Substitution analysis of a minibinder against RsmD

The target is the 16S rRNA (guanine(966)-N(2))-methyltransferase RsmD from Planctomycetota.

Target sequence: MGACRRGCSFGESPVSWPSRVDAELPEKDAAAMPRIIAGTHRSRTLETVEGTTTRPYTDRVKESVYNILQGHIEGFNVLDLFAGIGTMGLEAASRGAASVVMVERDRRVFAALERNVEMLGAGDVAVALQGDALSTLPILRSPRPVHVIFVDPPYAMMVDERARAKVLEQVHRVSELLDEDGFILLRTPLPHPKTDHSVEGLAGPEARVYKKQETVLIYGRESAT

Starting 90-residue minibinder: MLIAASKQGNAAYMIAFSKFIKLAVVAPNSEKARKILRKRAEELAKKYKARARIIERGGRVILFLSVPKENVSEEEIKKVGKEIVEELSR

Predicted complex (target, then binder):
């Protein structure tokens, strides 16, 4: 039973919205404070760290992504590469994921991620791992199969052709974990297919464009087997 | 995208790709739900030359269906999803 007097203030830097790509979502100015949108931890605000991410998901974009993934979270295993403070992974835990593995390399961001797991009491479901999202660590530490894999690399890693290739190679490698009916979601500032983000053995990607430099690409498994 | 839901916890969701449409139908796990979903999986796999799979997870039974777009429209799959949720709910 929640009190209506929470007094949540979201007066931090607003994000501009150059376009609408999902007519089912209300148009709104995003609050600067990331929070859990739905599930057992709904409305909880996540601790952030200054200067460690270029652009966290807004509530609008996160809600849109989770609307796409309805039916694919509860009871399933989730992997969150480049987890940051847990914006996507802890949302999955709140929505009833069976397990969530979150990988974060930066020491300060990882400390905030751990505190967010503790603050939510999500440790039974959500595991924070300090390490490189592009290494074998996520593959070795994830349960199998994983139904949803989030890949949200820093903007610069997708802009640079060599770094982008390494991210897409990791998408290919982690696809071995992916359930037959699972999805990989990659955030990129670059348009697809103008910049080709295709990955061998994966269907799509299907683009959801939220603004000029914010696209979520959805990969599925090909229906070969 | 949510296509249909019932108060009993039955729901259908759809994601459309360029080459195929993925439908997920979710129900609380019961003998009735398993029987309905297995029958529908077989029918729909034949009708649309689709790949169908049933799993039991988290107290639920789930039908996953992947249908080539050349064999069906999004509107038709939405209708199928609604019909299954109605059947599960009755």

All structures and effects on binding described here come from a structure prediction model, not from laboratory measurement.

The substitution F64->G, in strand 5 of the binder, is predicted to weaken binding greatly relative to the starting design. F64 rests against target H72, F76, H147 and D181, whereas the glycine variant cannot be placed reliably on the target. Glycine has no side chain to fill this site and can also destabilize a strand, so both packing and folding may suffer. The starting design is retained.

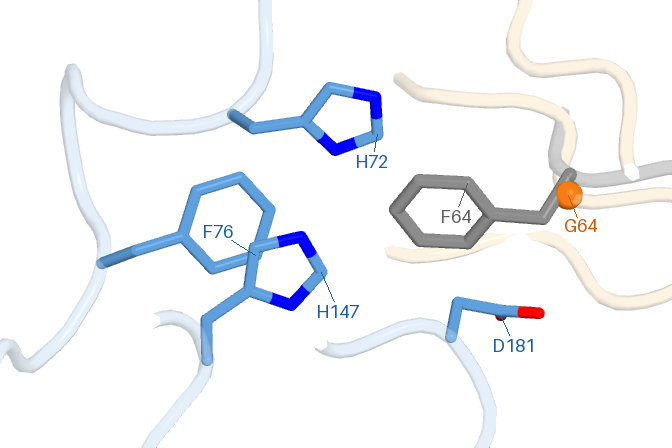
F64->G, with the old side chain in gray, the new residue in orange and target H72, F76, H147 and D181 in blue. Each close-up shows one of several predicted models, with close polar atoms joined by dashes; only those that persist from model to model count as bonds in the text.

At the same position, F64->W is strongly disfavored by the calculation. Tryptophan touches the same target residues as phenylalanine, and binder R51 gains packing against target E180, so the contacts alone do not explain the result. The larger indole ring may fit poorly in a space that accommodates a phenyl ring. F64 stays.

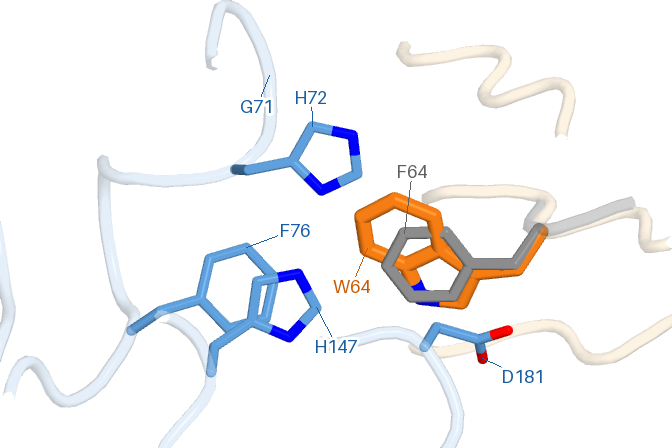
F64->W with target G71, H72, F76, H147 and D181.

With R60->F, also in strand 5, predicted binding is weaker. R60 lies along target E74, forming a salt bridge with its carboxylate and a hydrogen bond to its backbone. Phenylalanine preserves the packing but can supply neither polar interaction, which probably accounts for the decline. The substitution is dropped.

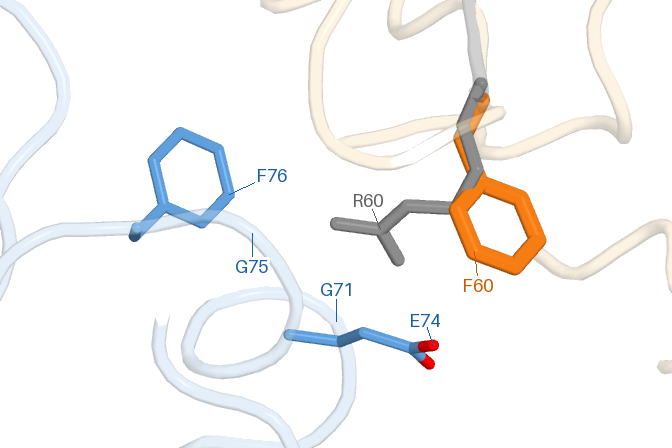
R60->F beside target G71, E74, G75 and F76.

The variant M1->I/Y13->H, in strands 1 and 2, leaves predicted binding about the same. M1 grazes target I68, and isoleucine is similarly peripheral, near I68 and R208. Y13 lies against target Q70 and G71, of which the smaller histidine retains only Q70, while binder R51 gains contact with target E180. These changes may be minor or may offset each other, and neither substitution is kept.

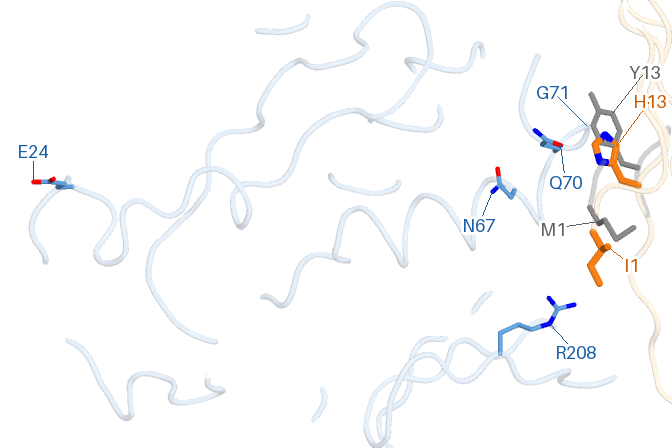
M1->I/Y13->H with target E24, N67, Q70, G71 and R208.

The modelled interface deteriorates with R51->F in strand 4. R51 makes only glancing contact with target T225, and phenylalanine packs against it more fully, but nearby binder R53 loses its salt bridge to target D179. Added packing at the target's C-terminus apparently does not compensate for a disturbed charge pair. The starting design remains the best design so far.

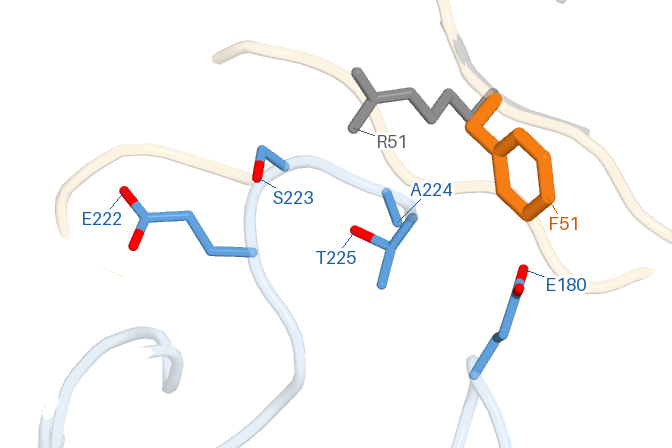
R51->F near target E180, E222, S223, A224 and T225.

R57->T, further along strand 4, is predicted to strengthen binding. Threonine preserves the packing of arginine against target G75 and F76 and adds a hydrogen bond to the G75 backbone. Its short side chain plausibly holds a hydroxyl at a suitable distance from this target loop, and its branched shape suits a strand. This variant becomes the best design so far, and T57 is carried forward.

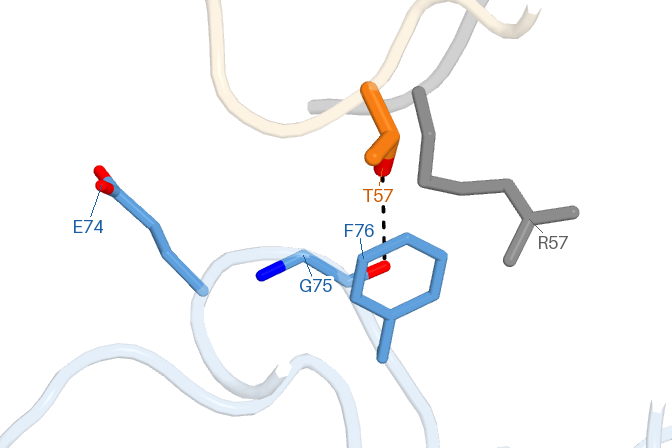
R57->T beside target E74, G75 and F76.

Compared with the T57 design, the strand 4 variant R53->K is inferior by the score. R53 forms salt bridges with the acidic target loop of D179, E180 and D181, whereas lysine only brushes E180 and D181. Positive charge alone thus seems insufficient, perhaps because the broad guanidinium group of arginine can span neighboring carboxylates more readily than the amine of lysine. R53 is retained.

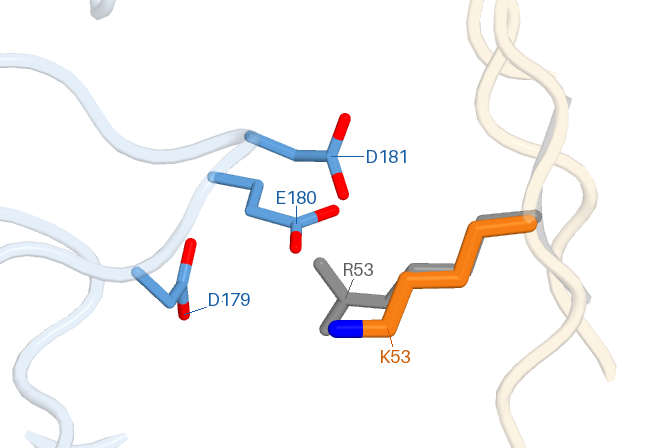
R53->K with target D179, E180 and D181.

Predicted binding is much weaker for Y13->S/K22->E, in strands 2 and 3. S13 keeps contact with target Q70 and hydrogen bonds to its backbone, but gives up G71. E22 packs against target F183, lacks the hydrogen bond from K22 to the target R221 backbone, and places a negative charge close to target D181. Binder L2 and V26 gain contact with target Q70 and G71, respectively, while binder F20 leaves target E222 and binder R53 loses its salt bridge to D179. Repulsion from the acidic loop is a likely contributor, although the two substitutions are not separated. Both are discarded.

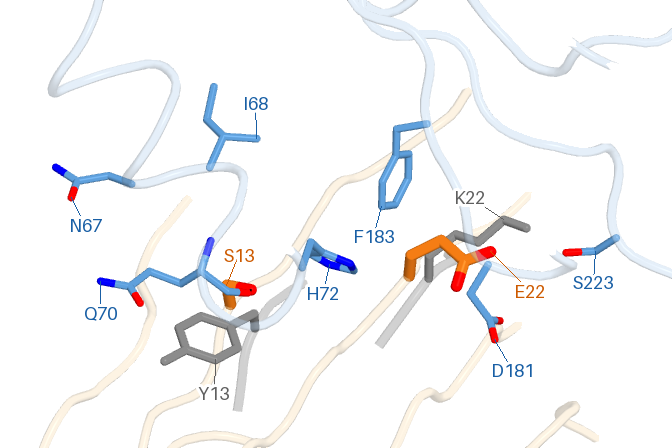
Y13->S/K22->E with target N67, I68, Q70, H72, D181, F183 and S223.

The calculation strongly disfavors R60->Y in strand 5. Tyrosine still lies against target E74 but, despite its hydroxyl, does not reproduce the hydrogen bond from arginine to the E74 backbone. Binder I15 also loses contact with target I68. Together with the phenylalanine variant, this suggests that a neutral aromatic ring is a poor replacement for a flexible cation beside E74. The variant is not adopted.

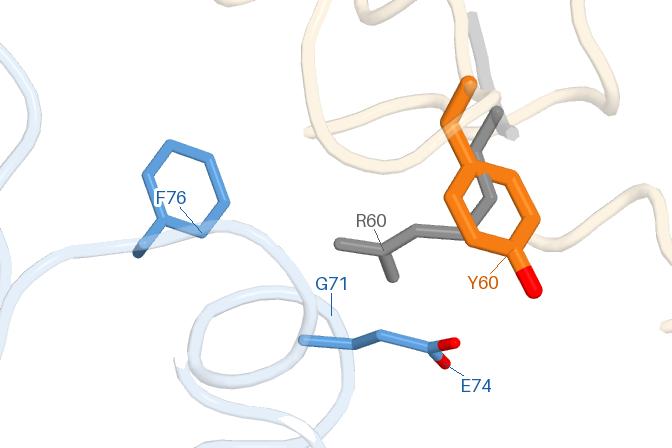
R60->Y beside target G71, E74 and F76.

A16->S/F64->M, in strands 2 and 5, is about level with the best design so far by the score. Position 16 remains marginal, shifting from target E206 to R208. M64 maintains packing with target H72, F76 and D181 but not H147. Binder K22 trades its hydrogen bond to target R221 for a salt bridge with D181, and binder R51 gains contact with E180, while binder F17 and F20 lose target A203 and E222, respectively. Flexible, nonpolar methionine appears able to fill much of the phenylalanine site, at least alongside S16. Neither substitution is carried forward.

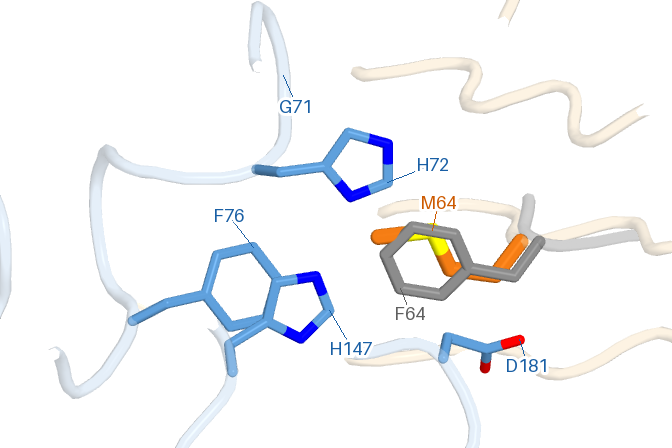
F64->M with target G71, H72, F76, H147 and D181.

With F64->V in strand 5, the modelled interface deteriorates sharply. Valine reaches only target D181, losing the packing of phenylalanine against H72, F76 and H147. Binder K22 again switches from target R221 to D181, and binder R53 loses its salt bridge to target E180. Since valine is nonpolar and well suited to strands, the likely problem is that it is too short to reach the target's rings. F64 is kept.

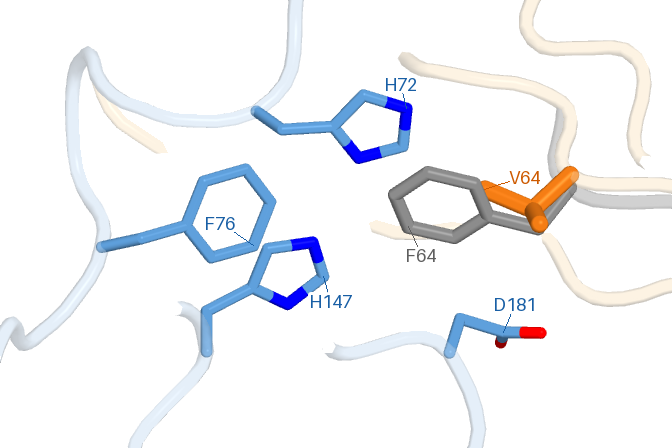
F64->V with target H72, F76, H147 and D181.

I15->W/R53->L, in strands 2 and 4, is far inferior by the score. In the best design so far, I15 sits against target I68 and F183, and R53 pairs with target D179, E180 and D181. The variant yields no dependable binding arrangement, so its contacts cannot be described. Crowding by tryptophan, loss of the charge pairs, or both could be responsible. The pair is rejected.

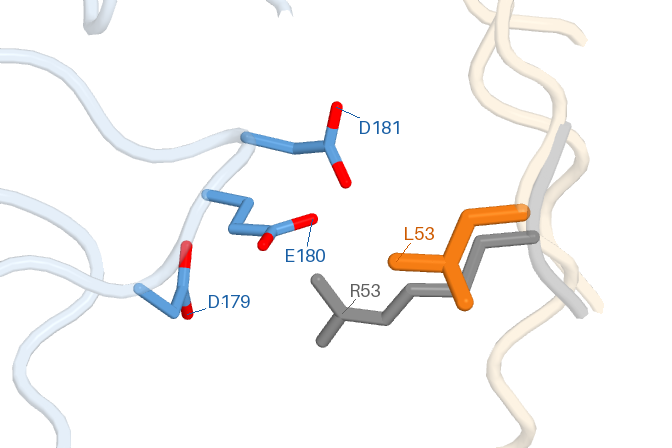
R53->L with target D179, E180 and D181.

Predicted binding is essentially unchanged by L2->E in strand 1. Leucine and glutamate each make only fleeting contact with target Q70. Tolerance of such different side chains is consistent with a position at the rim of the interface, where a charge can remain in solvent. L2 is retained.

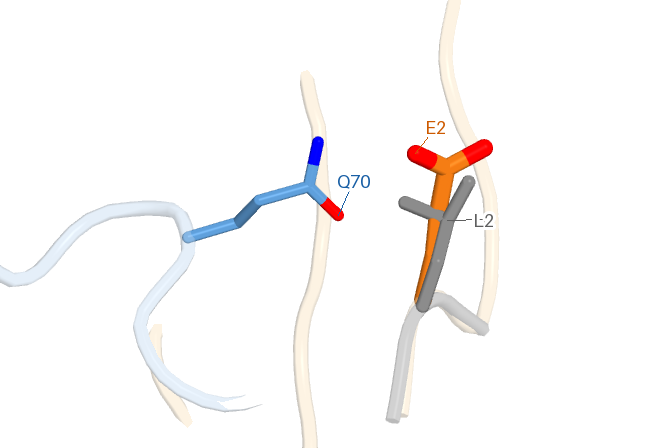
L2->E near target Q70.

F17->L, in the loop between strands 2 and 3, is predicted to weaken binding. F17 covers target F183, A203, E206, I218, Y219 and G220, of which leucine retains only A203, I218 and G220. Binder S18 exchanges its backbone hydrogen bond with target E206 for a bond to the G204 backbone, and binder K22 gains one to target S223. The broad phenyl ring seems to fill this largely nonpolar patch better than leucine does, and F17 stays.

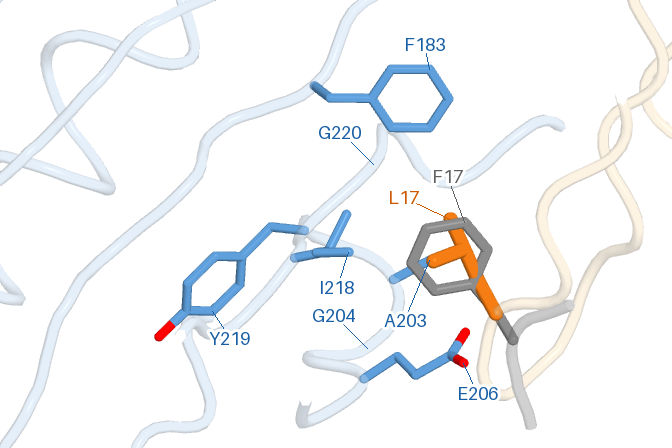
F17->L with target F183, A203, G204, E206, I218, Y219 and G220.

The calculation shows no clear preference for or against S66->K in strand 5. Serine hydrogen bonds to target S223, whereas the longer lysine reaches the backbone of target R221. Binder K22 loses its own bond to R221 and engages target D181 through packing, a salt bridge and a hydrogen bond to the backbone. Binder F20 loses contact with target E222 and S223. Gains and losses appear to balance, and the substitution is not kept.

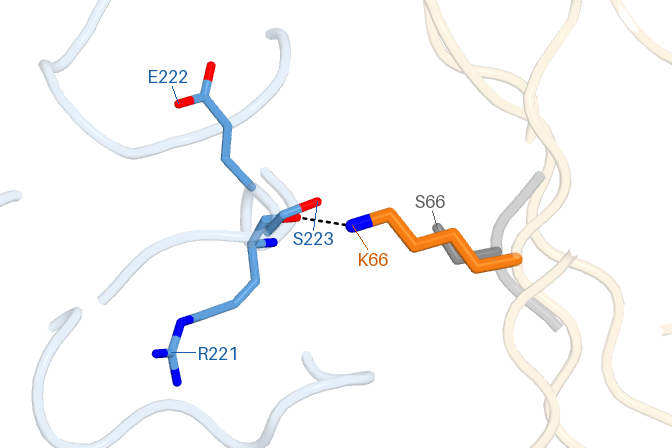
S66->K beside target R221, E222 and S223.

R60->K/S66->T, both in strand 5, is favored by the calculation. K60 keeps the packing against target E74 and forms a salt bridge with it, in place of the hydrogen bond from arginine to its backbone. T66 gives up the hydrogen bond to target S223 and only skims that residue and D181. Binder K22 gains a salt bridge to target D181, and binder F20 exchanges contact with target S223 for R221. Better charge pairing may underlie the gain, but neither substitution can be credited alone. Both join T57 in the best design so far.

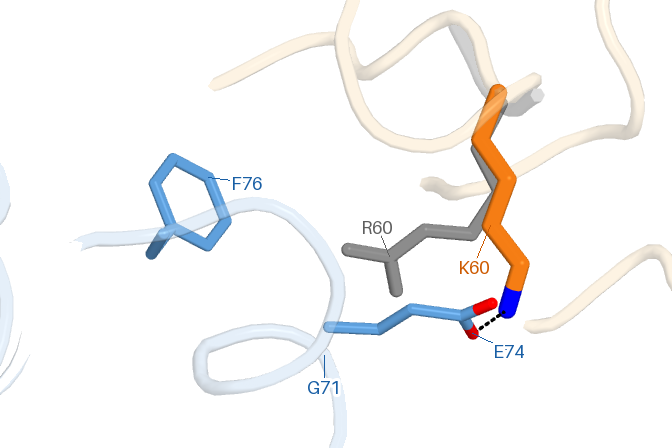
R60->K beside target G71, E74 and F76.

Against this updated design, predicted binding is weaker for K7->P/G58->P, which alters two binder loops. Position 7 has no persistent target contact before or after, and P58 loses the light touch of glycine on target E74 and G75. The adjacent binder T57 no longer hydrogen bonds to G75, and binder F20 loses target R221. Proline restricts the backbone and at position 58 may displace T57, although an effect of P7 cannot be excluded. Neither proline is kept.

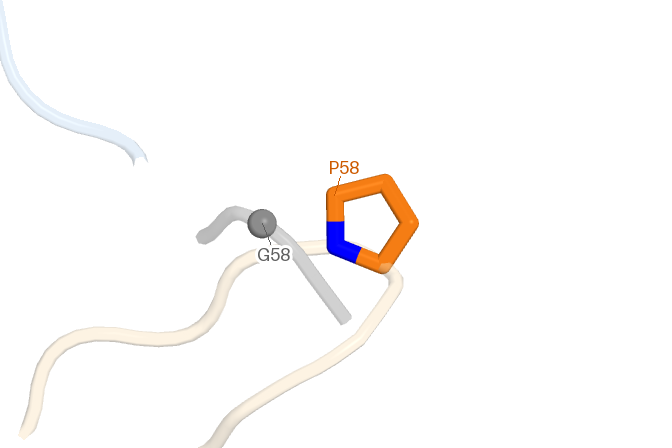
G58->P, with the old binder laid onto the new pose and no target residue close enough to be drawn.

T66->K, in strand 5, is disfavored by the calculation. Where threonine only skims target D181 and S223, lysine hydrogen bonds to the backbones of target R221 and E222. However, binder F20 loses its packing against those same residues, and binder K22 loses a hydrogen bond to the target E180 backbone. As in the earlier, neutral replacement of serine, lysine seems to gain its contacts at its neighbors' expense, here with a net cost. T66 is retained.

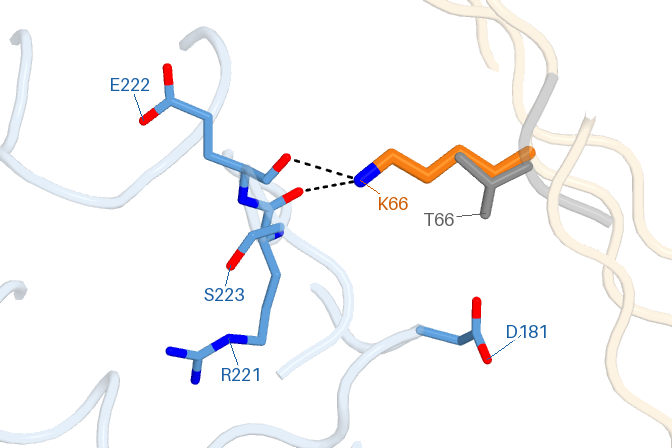
T66->K with target D181, R221, E222 and S223.

The best design overall carries R57->T/R60->K/S66->T. It is far superior to the starting design by the score, and its interface is predicted with confidence.

Final sequence: MLIAASKQGNAAYMIAFSKFIKLAVVAPNSEKARKILRKRAEELAKKYKARARIIETGGKVILFLTVPKENVSEEEIKKVGKEIVEELSR

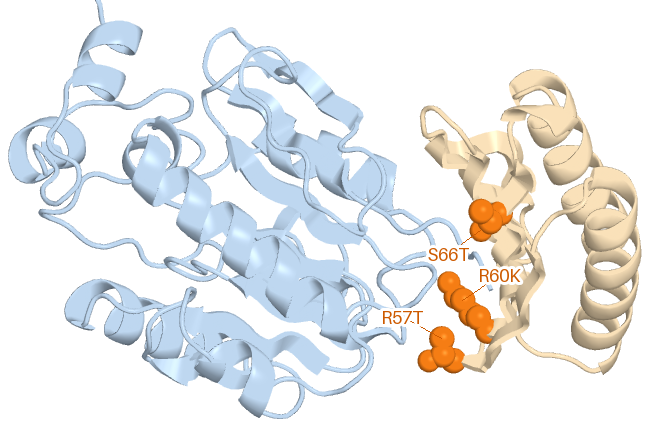
The whole final complex, with the target in pale blue, the binder in pale orange and the side chains changed by R57->T/R60->K/S66->T as orange spheres.

The predictions favor a binder whose strands and an adjoining loop present well-fitted nonpolar side chains to two target patches. At target H72, F76 and H147, binder position 64 is well served by phenylalanine, with methionine tolerated in a paired variant, and binder I55 and I62 add packing against F76. At the patch around target F183, A203 and I218, position 17 does better with phenylalanine than leucine. It is flanked by packing from binder I15 and F20 and by a backbone hydrogen bond from S18 to target E206.

Around these patches, the predictions favor positive charges facing the target's acidic loops: arginine at binder position 53 for D179 and D181, lysine at 22 for D181, arginine at 51 for E180, and a flexible cation at 60 for E74. The best combination tried pairs K60 with threonine at 66. Threonine is also preferred at 57, where it hydrogen bonds to the target G75 backbone.

The calculation disfavors glycine, valine or tryptophan at 64, aromatic rings at 60, phenylalanine at 51, lysine at 53 and lysine in place of T66. Paired variants also caution, less directly, against an acid at 22, tryptophan at 15, leucine at 53 and proline beside T57. A new contact is not in itself expected to strengthen binding, particularly when neighboring residues lose theirs.